# Mutating a minibinder against a putative pterin-4-alpha-carbinolamine dehydratase

The target is a putative pterin-4-alpha-carbinolamine dehydratase from Chromobacterium violaceum.

Target sequence: MNLLELSCTPQHGQSPLADNTVKQLLSTLPDWEIVGIELRKTYRFANYHETMAFVNALAWIANQEDHHPDMSVHYNRAVVNFSTHDAGGLTLNDFICAAKTEALFRRP

Starting minibinder: SLTEEEREFLDSMSPEEREEAYDFFRESLRIFERRSGLDFSGIDLDDPEFLYRFLYFYYIFKQMKKKKADVTVRLFRR

The two are predicted to dock like this:
Amino acid sequence: MNLLELSCTPQHGQSPLADNTVKQLLSTLPDWEIVGIELRKTYRFANYHETMAFVNALAWIANQEDHHPDMSVHYNRAVVNFSTHDAGGLTLNDFICAAKTEALFRRP
Amino acid sequence: SLTEEEREFLDSMSPEEREEAYDFFRESLRIFERRSGLDFSGIDLDDPEFLYRFLYFYYIFKQMKKKKADVTVRLFRR
Repeated sequence: MNLLELSCTPQHGQSPLADNTVKQLLSTLPDWEIVGIELRKTYRFANYHETMAFVNALAWIANQEDHHPDMSVHYNRAVVNFSTHDAGGLTLNDFICAAKTEALFRRP
Repeated sequence: SLTEEEREFLDSMSPEEREEAYDFFRESLRIFERRSGLDFSGIDLDDPEFLYRFLYFYYIFKQMKKKKADVTVRLFRR
């Protein structure tokens, strides 16, 4: 499954992903971790300009997918959290958005 | 919808500040579109909630540059 080719869908009434599915998807995302019912990664940058450029691009992805992270933004790092409140846990949307976030960070 | 503080922030920006913010946002997207292969072409800058977000991020950018200090920004989940 290529998460970058997928789009988020409404999650009304959906159950969270099964644990084995979560483990499989997490294995494809470098340095992402599960904290409680959240999928989290800290991204580090050389300076403030790069950090805020990343935040702008992620905000655009979240708007396009209609699925929004909770972020803490510091001078040279951003802590990104995805979760699906309505499902009470992680859904495919969380992993789709995490993968698209990871694509922003990738270097040539 | 926007809060009163958010609306006041938007109303306080000069046309010059708005143009600077647009330039920064477009440059950010251009850089990351090339690196990621994701399609950023569908931007609707007339959406008030989206407009607030990118202008507020630009304001935070200027404050962090001016103060050289961390600023925590939280995006609300849906």

Nothing here was measured: all structures and effects on binding are computed predictions.

## F32L/L38T/F57E/R77W

In the starting binder, F32 rests against target A53, F54, A57 and L104, while L38 grazes target K100 and L104. Binder F57 covers target V55 and A59, and R77 meets target H85 and forms a salt bridge with target D70.

The mutant is predicted to bind worse, so the starting design remains the incumbent, the best so far. No reliable pose emerges. Placing glutamate against a nonpolar patch may be costly, but any of the four mutations could contribute.

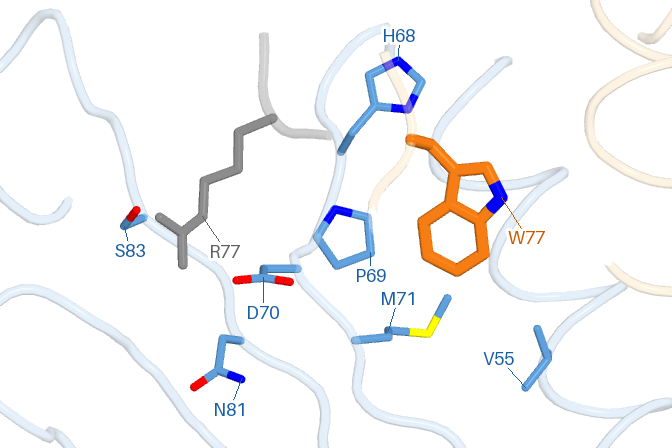
R77W, laid onto the earlier pose near target H68, P69, D70 and M71, with the old side chain gray, the new one orange and target residues blue. Each close-up shows one of several predicted models, with close polar atoms joined by dashes; some don't hold up in repeat predictions, and the text doesn't count them.

## F32I

Binder F32, on the second helix, lies against target A53, F54, A57 and L104. Replacing it with isoleucine is expected to enhance affinity, and the mutant becomes the incumbent.

I32 keeps all four partners. Binder I31 now reaches target A53 and binder R35 reaches target F105, although the salt bridge from binder R77 disappears. The compact, branched side chain probably fits this hydrophobic patch better than a ring, letting its neighbours approach.

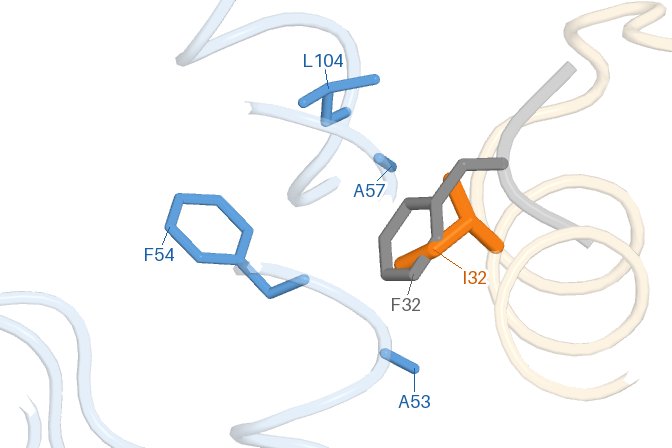
F32I among target A53, F54, A57 and L104.

## F50M/R53I

On the binder's third helix, F50 contacts target A59, W60 and N63, and R53 donates a hydrogen bond to that asparagine. The pair is predicted to strengthen binding and is carried forward.

M50 retains target W60 and N63, while I53 only brushes target A59. The lost hydrogen bond is evidently dispensable. Flexible methionine may settle more easily beside the tryptophan, but the two effects cannot be separated.

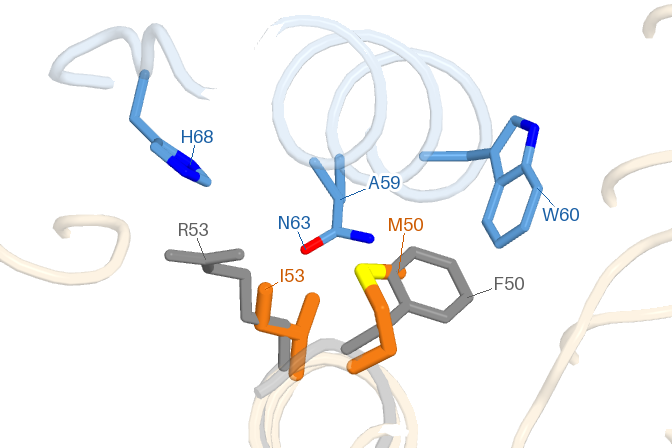
F50M/R53I near target A59, W60 and N63.

## I43T/F57L/F61Y/L75I

Binder I43 touches target W60, and F57 spans target M52, V55, N56 and A59. Binder F61 sits against target Y48, H49 and M52, and L75, in the tail, against target P69 and M71. By the model, this mutant is more likely to bind, and it takes over as incumbent.

Y61 keeps the ring's contacts and adds a hydrogen bond to target H49, while I75 pairs backbone to backbone with target M71. T43 holds its contact, L57 gives up only target A59, and binder F54 gains target W60. Adding hydrogen bonds while preserving most packing plausibly helps, though no single mutation can be credited.

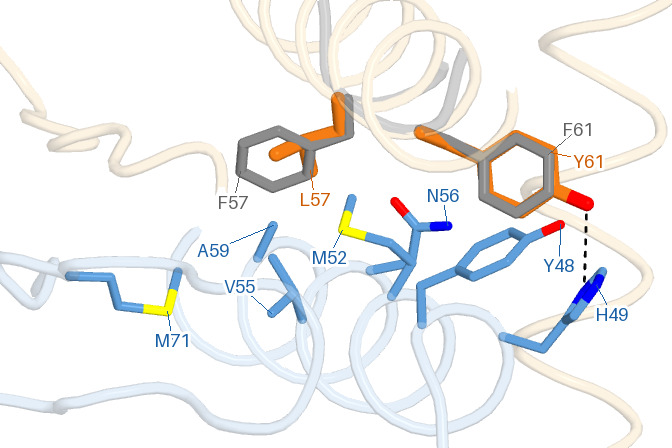
F57L and F61Y with target Y48, H49, M52, V55 and N56.

## L38N/D44N

In the loop between the binder's second and third helices, L38 leans on target A103 and L104, and D44 skims target W60. Predicted binding is essentially unchanged, and the incumbent stays.

Both asparagines make only glancing contact, while binder F54 picks up target A59. The leucine's packing seems to contribute little.

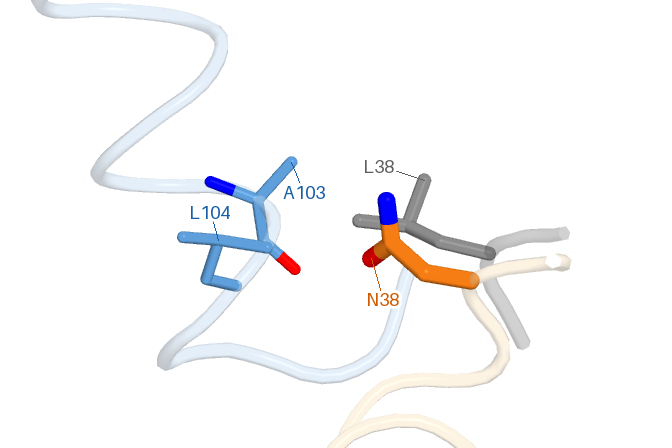
L38N beside target A103 and L104.

## I75V/R77L

Binder I75 contacts target M71 through both packing and a backbone hydrogen bond, and R77 lies against target H68. The mutant is predicted to bind about as well as the incumbent and is not adopted.

V75 keeps the hydrogen bond but loses the packing. L77 nestles among target A59, H68, P69 and M71, with a backbone hydrogen bond to that histidine. Gains and losses may cancel, or the tail may matter little.

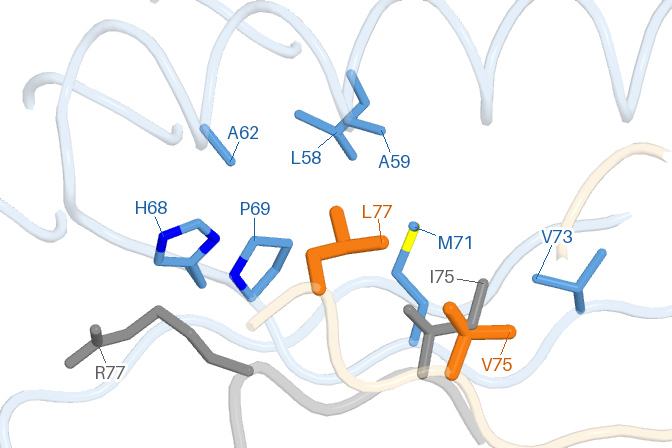
I75V/R77L near target A59, H68, P69 and M71.

## F24L/D47F/F54K/Y61R

Three binder aromatics are replaced: F24 on target M52, F54 on target W60, and Y61 on target Y48, H49 and M52. Binder D47 lightly touches target N63. These mutations are expected to reduce affinity sharply and are discarded.

The model finds no convincing pose. Trading two packed rings for positive charges probably disrupts the hydrophobic face, although the blame cannot be apportioned.

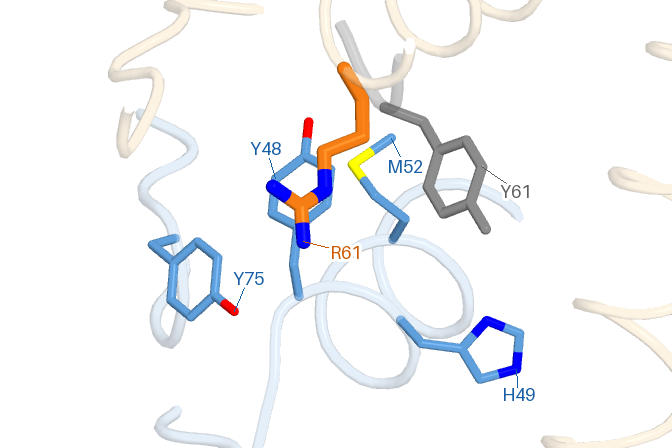
Y61R by target Y48, H49 and M52.

## L29Q

Binder L29, on the second helix, rests on target A57. With glutamine here, the design is predicted to bind much worse, so leucine stays.

Q29 finds no lasting partner. The damage spreads: binder S28 loses its packing on target N56, I32 loses target L104, and Y61 its hydrogen bond to target H49. Leucine probably helps seat the whole helix, a role that a polar amide fills poorly.

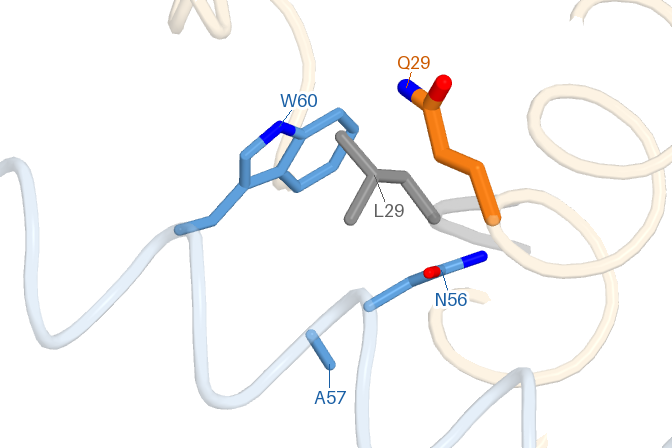
L29Q near target N56, A57 and W60.

## F40V/Y61R

Binder F40 bridges target W60 and L104 from the loop, while Y61 packs against target Y48, H49 and M52 and hydrogen-bonds to the histidine. This pair is predicted to weaken binding greatly and is dropped.

V40 reaches only target W60, R61 only target M52, and contacts along the binder's second helix shift. Both rings appear to span surfaces that their replacements cannot. Y61R has now featured in two large predicted losses, though never alone.

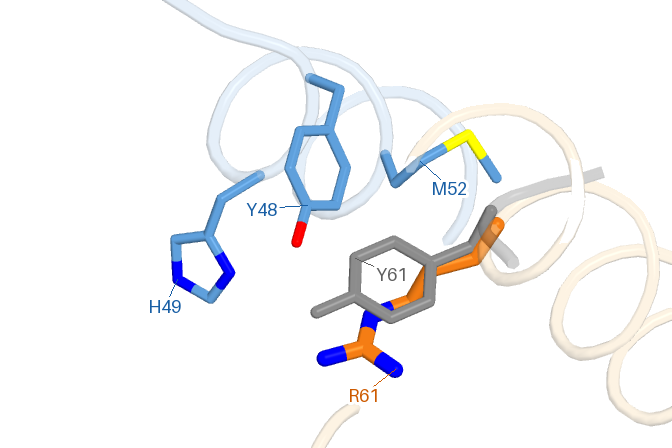
Y61R with target Y48, H49 and M52.

## L45M/V73A

Binder L45 has no persistent target contact, and binder V73 pairs its backbone with that of target V73. Little change in affinity is expected, leaving the incumbent in place.

M45 remains unengaged, and A73 merely grazes target M71, S72 and V73, while binder F76 finds target H68. The tail seems able to exchange one contact for another.

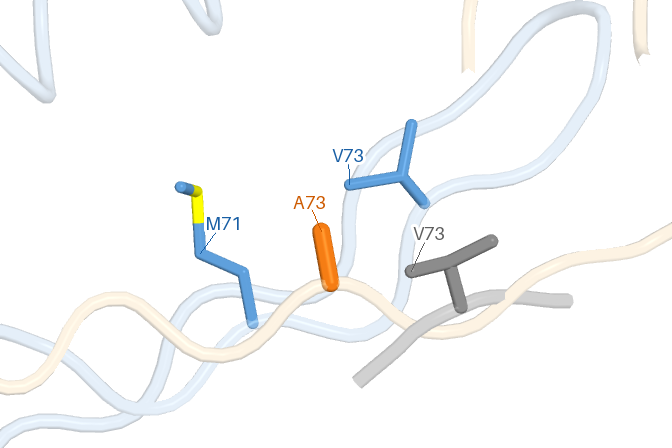
V73A opposite target M71 and V73.

## K68E/D70S

Just beyond the binder's third helix, K68 brushes target Y75 and D70 hydrogen-bonds to that tyrosine's backbone. The model rates the mutant about as likely to bind, and neither mutation is kept.

E68 makes no stable contact, and S70 lies against target H74 instead. Tolerance of these charge changes suggests that the segment is peripheral.

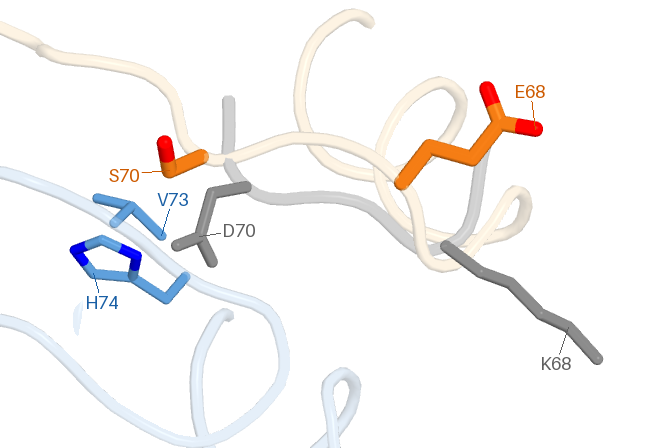
K68E/D70S near target V73 and H74, with the old binder laid onto the new pose.

## S28R/D47N

Binder S28 tucks against target A53 and N56, hydrogen-bonding to the latter, whereas D47 hardly reaches target N63. The mutant is far less likely to bind, by the model, and is set aside.

No dependable pose is found. Arginine is probably too large for the serine's space, though D47N may contribute.

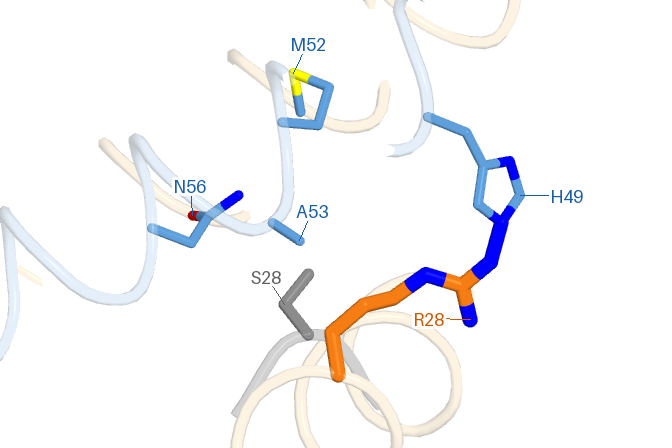
S28R facing target H49, M52, A53 and N56.

## S28D/L38V

Binder S28, which contacts target A53 and N56, changes together with L38, which contacts target A103 and L104. Predicted affinity holds roughly steady, and the incumbent is retained.

D28 preserves the hydrogen bond to target N56, and V38 keeps both partners. Binder D70 gains a salt bridge to target R77, while binder Y61 loses its hydrogen bond. Position 28 apparently accepts a charge on a short side chain.

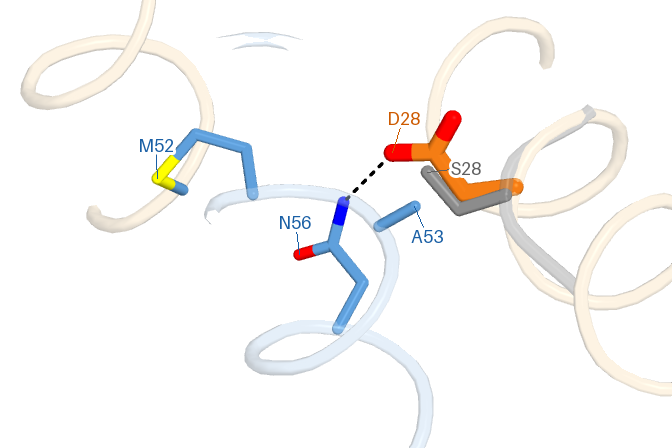
S28D beside target M52, A53 and N56.

## F24Y/I75H

Binder F24 lies on target M52, and I75 packs and pairs backbones with target M71. The mutations make no appreciable difference to predicted binding and are not carried forward.

Y24 turns to target N56 and hydrogen-bonds with it. H75 only skims target D70, but binder F76 takes over contact with target M71, which may compensate.

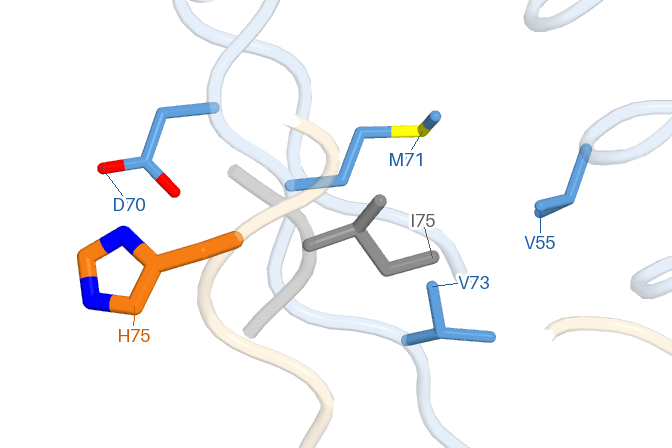
I75H near target D70, M71 and V73.

## L38A/R74Q

Binder L38 covers target A103 and L104, while R74 lightly touches target D70, M71 and S72. Binding is predicted to stay much the same, as does the incumbent.

A38 scarcely reaches target L104, and Q74 remains marginal. Neither the leucine's bulk nor the arginine's charge appears essential.

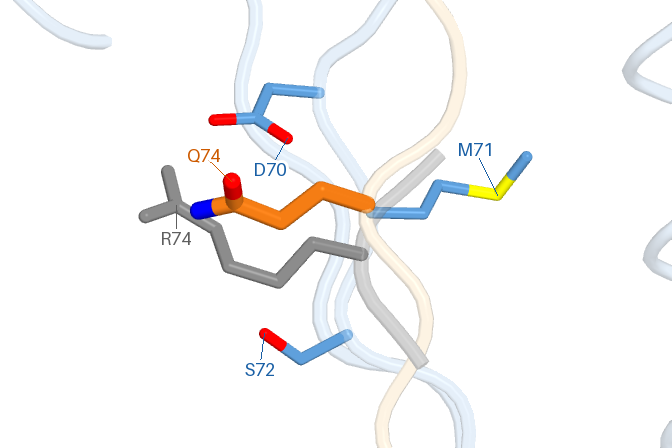
R74Q alongside target D70, M71 and S72.

## R35E/A69K/R74Q/I75N

Binder R35 sits near the like-charged target R107. Binder A69 grazes target Y75, R74 grazes target D70, M71 and S72, and I75 pairs with target M71. A steep fall in affinity is expected, and the mutant is rejected.

E35 forms no salt bridge and only brushes target R106. K69 has no regular partner, Q74 skims target D70, and N75 shifts to target H68 and D70. The tail may be displaced, but earlier changes at binder positions 74 and 75 were tolerated, so the contacts leave the loss unexplained.

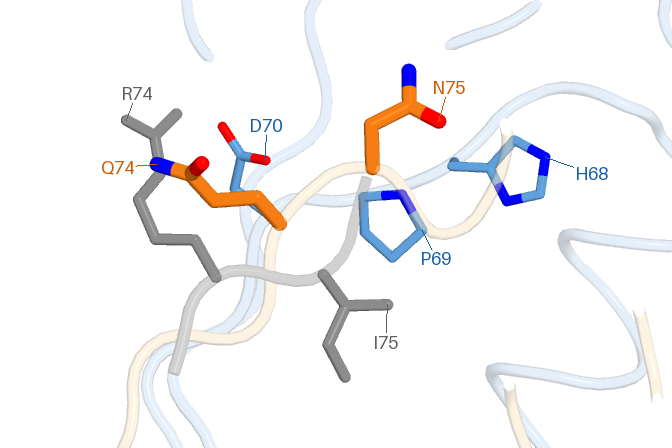
R74Q and I75N near target H68, P69 and D70, with the old binder laid onto the new pose.

## L38V/M64L

Binder L38 meets target A103 and L104, and M64, late in the third helix, spreads over target Y48, M52, V73, H74 and Y75. The mutant is predicted to bind better and becomes the incumbent.

V38 keeps its partners, while L64 retains target Y48, M52 and H74. Binder F24 gains target H49, F40 gains target A57, and T43 hydrogen-bonds to target W60. Since L38V appeared in a neutral mutant, a snugger fit of leucine at 64 is a plausible cause, though M64L is never tested alone.

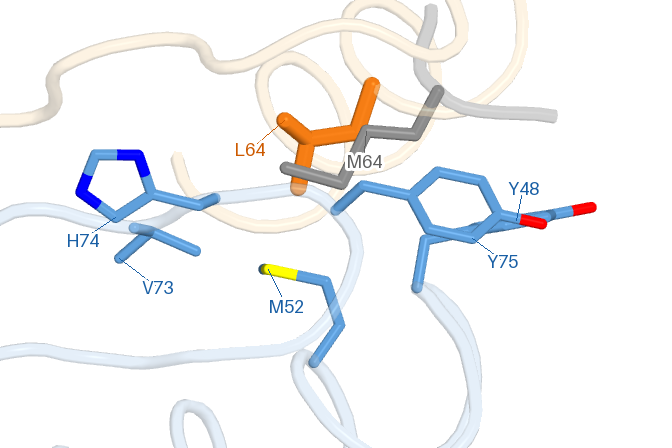
M64L among target Y48, M52, V73, H74 and Y75.

## S28F/R34E

Binder S28 contacts target A53 and hydrogen-bonds to target N56, while R34 has no consistent partner. The pair is predicted to weaken binding severely and is not kept.

F28 packs against target M52 and A53 without the hydrogen bond, and binder F24 loses target H49 and M52. E34 stays unengaged. Crowding by the ring is the likeliest explanation, consistent with the results for arginine and aspartate at 28.

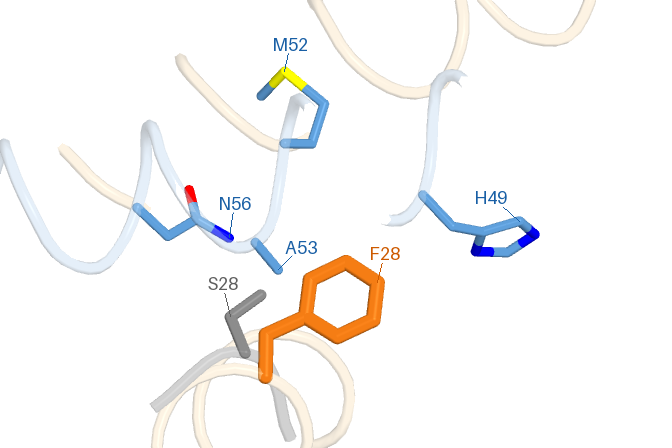
S28F against target H49, M52, A53 and N56.

## S41G/R77L

Binder S41, in the loop, makes no sustained target contact, and R77 touches target H68. These mutations are expected to enhance affinity, and both are adopted.

Neither new residue holds on to the target. Binder F40 gains target I61 and binder F54 gains target N56 and A59, while hydrogen bonds from binder T43, D70 and V71 disappear. Glycine may let the loop settle, but the direct contacts do not explain the gain.

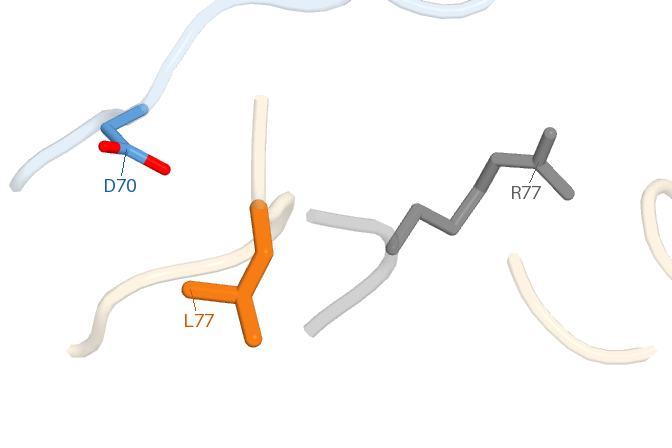
R77L near target D70, with the old binder laid onto the new pose.

## What the predictions favor

This last incumbent is the best design overall, with a confidently modelled interface and far better predicted binding than the start. It carries F32I, L38V, S41G, I43T, F50M, R53I, F57L, F61Y, M64L, L75I and R77L.

Final sequence: SLTEEEREFLDSMSPEEREEAYDFFRESLRIIERRSGVDFGGTDLDDPEMLYIFLYLYYIYKQLKKKKADVTVRIFLR

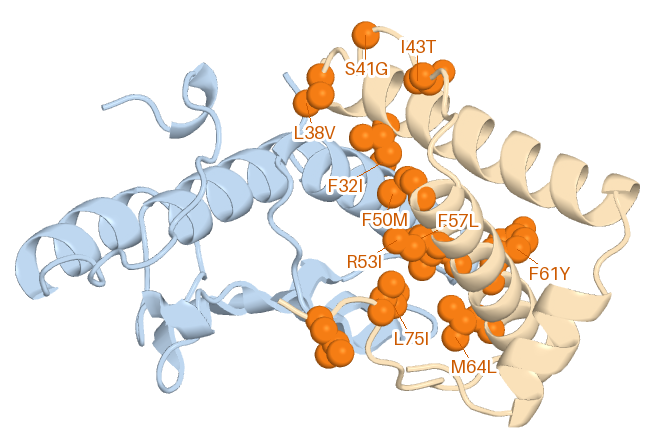
The final complex, with the target pale blue, the binder pale orange and side chains that differ from the start as orange spheres.

The predictions favor hydrophobic coverage of the target helix running from Y48 to N63, together with target L104. On one side, binder L29 and I32 supply aliphatic packing around target A57, while the F40 ring bridges target W60 and L104. On the other, binder M50, F54, L57 and L64 line the helix, and Y61 lays its ring against target Y48 and M52, with a hydrogen bond to target H49. Binder position 28 suits a small side chain that can hydrogen-bond to target N56.

Binder position 38 and much of the tail are more permissive, and extra contacts there need not improve predicted binding. The changes to avoid are bulk at binder position 28 and a polar side chain at 29, and, on evidence from combined mutations, a smaller residue at 40 or charges at 54, 57 and 61.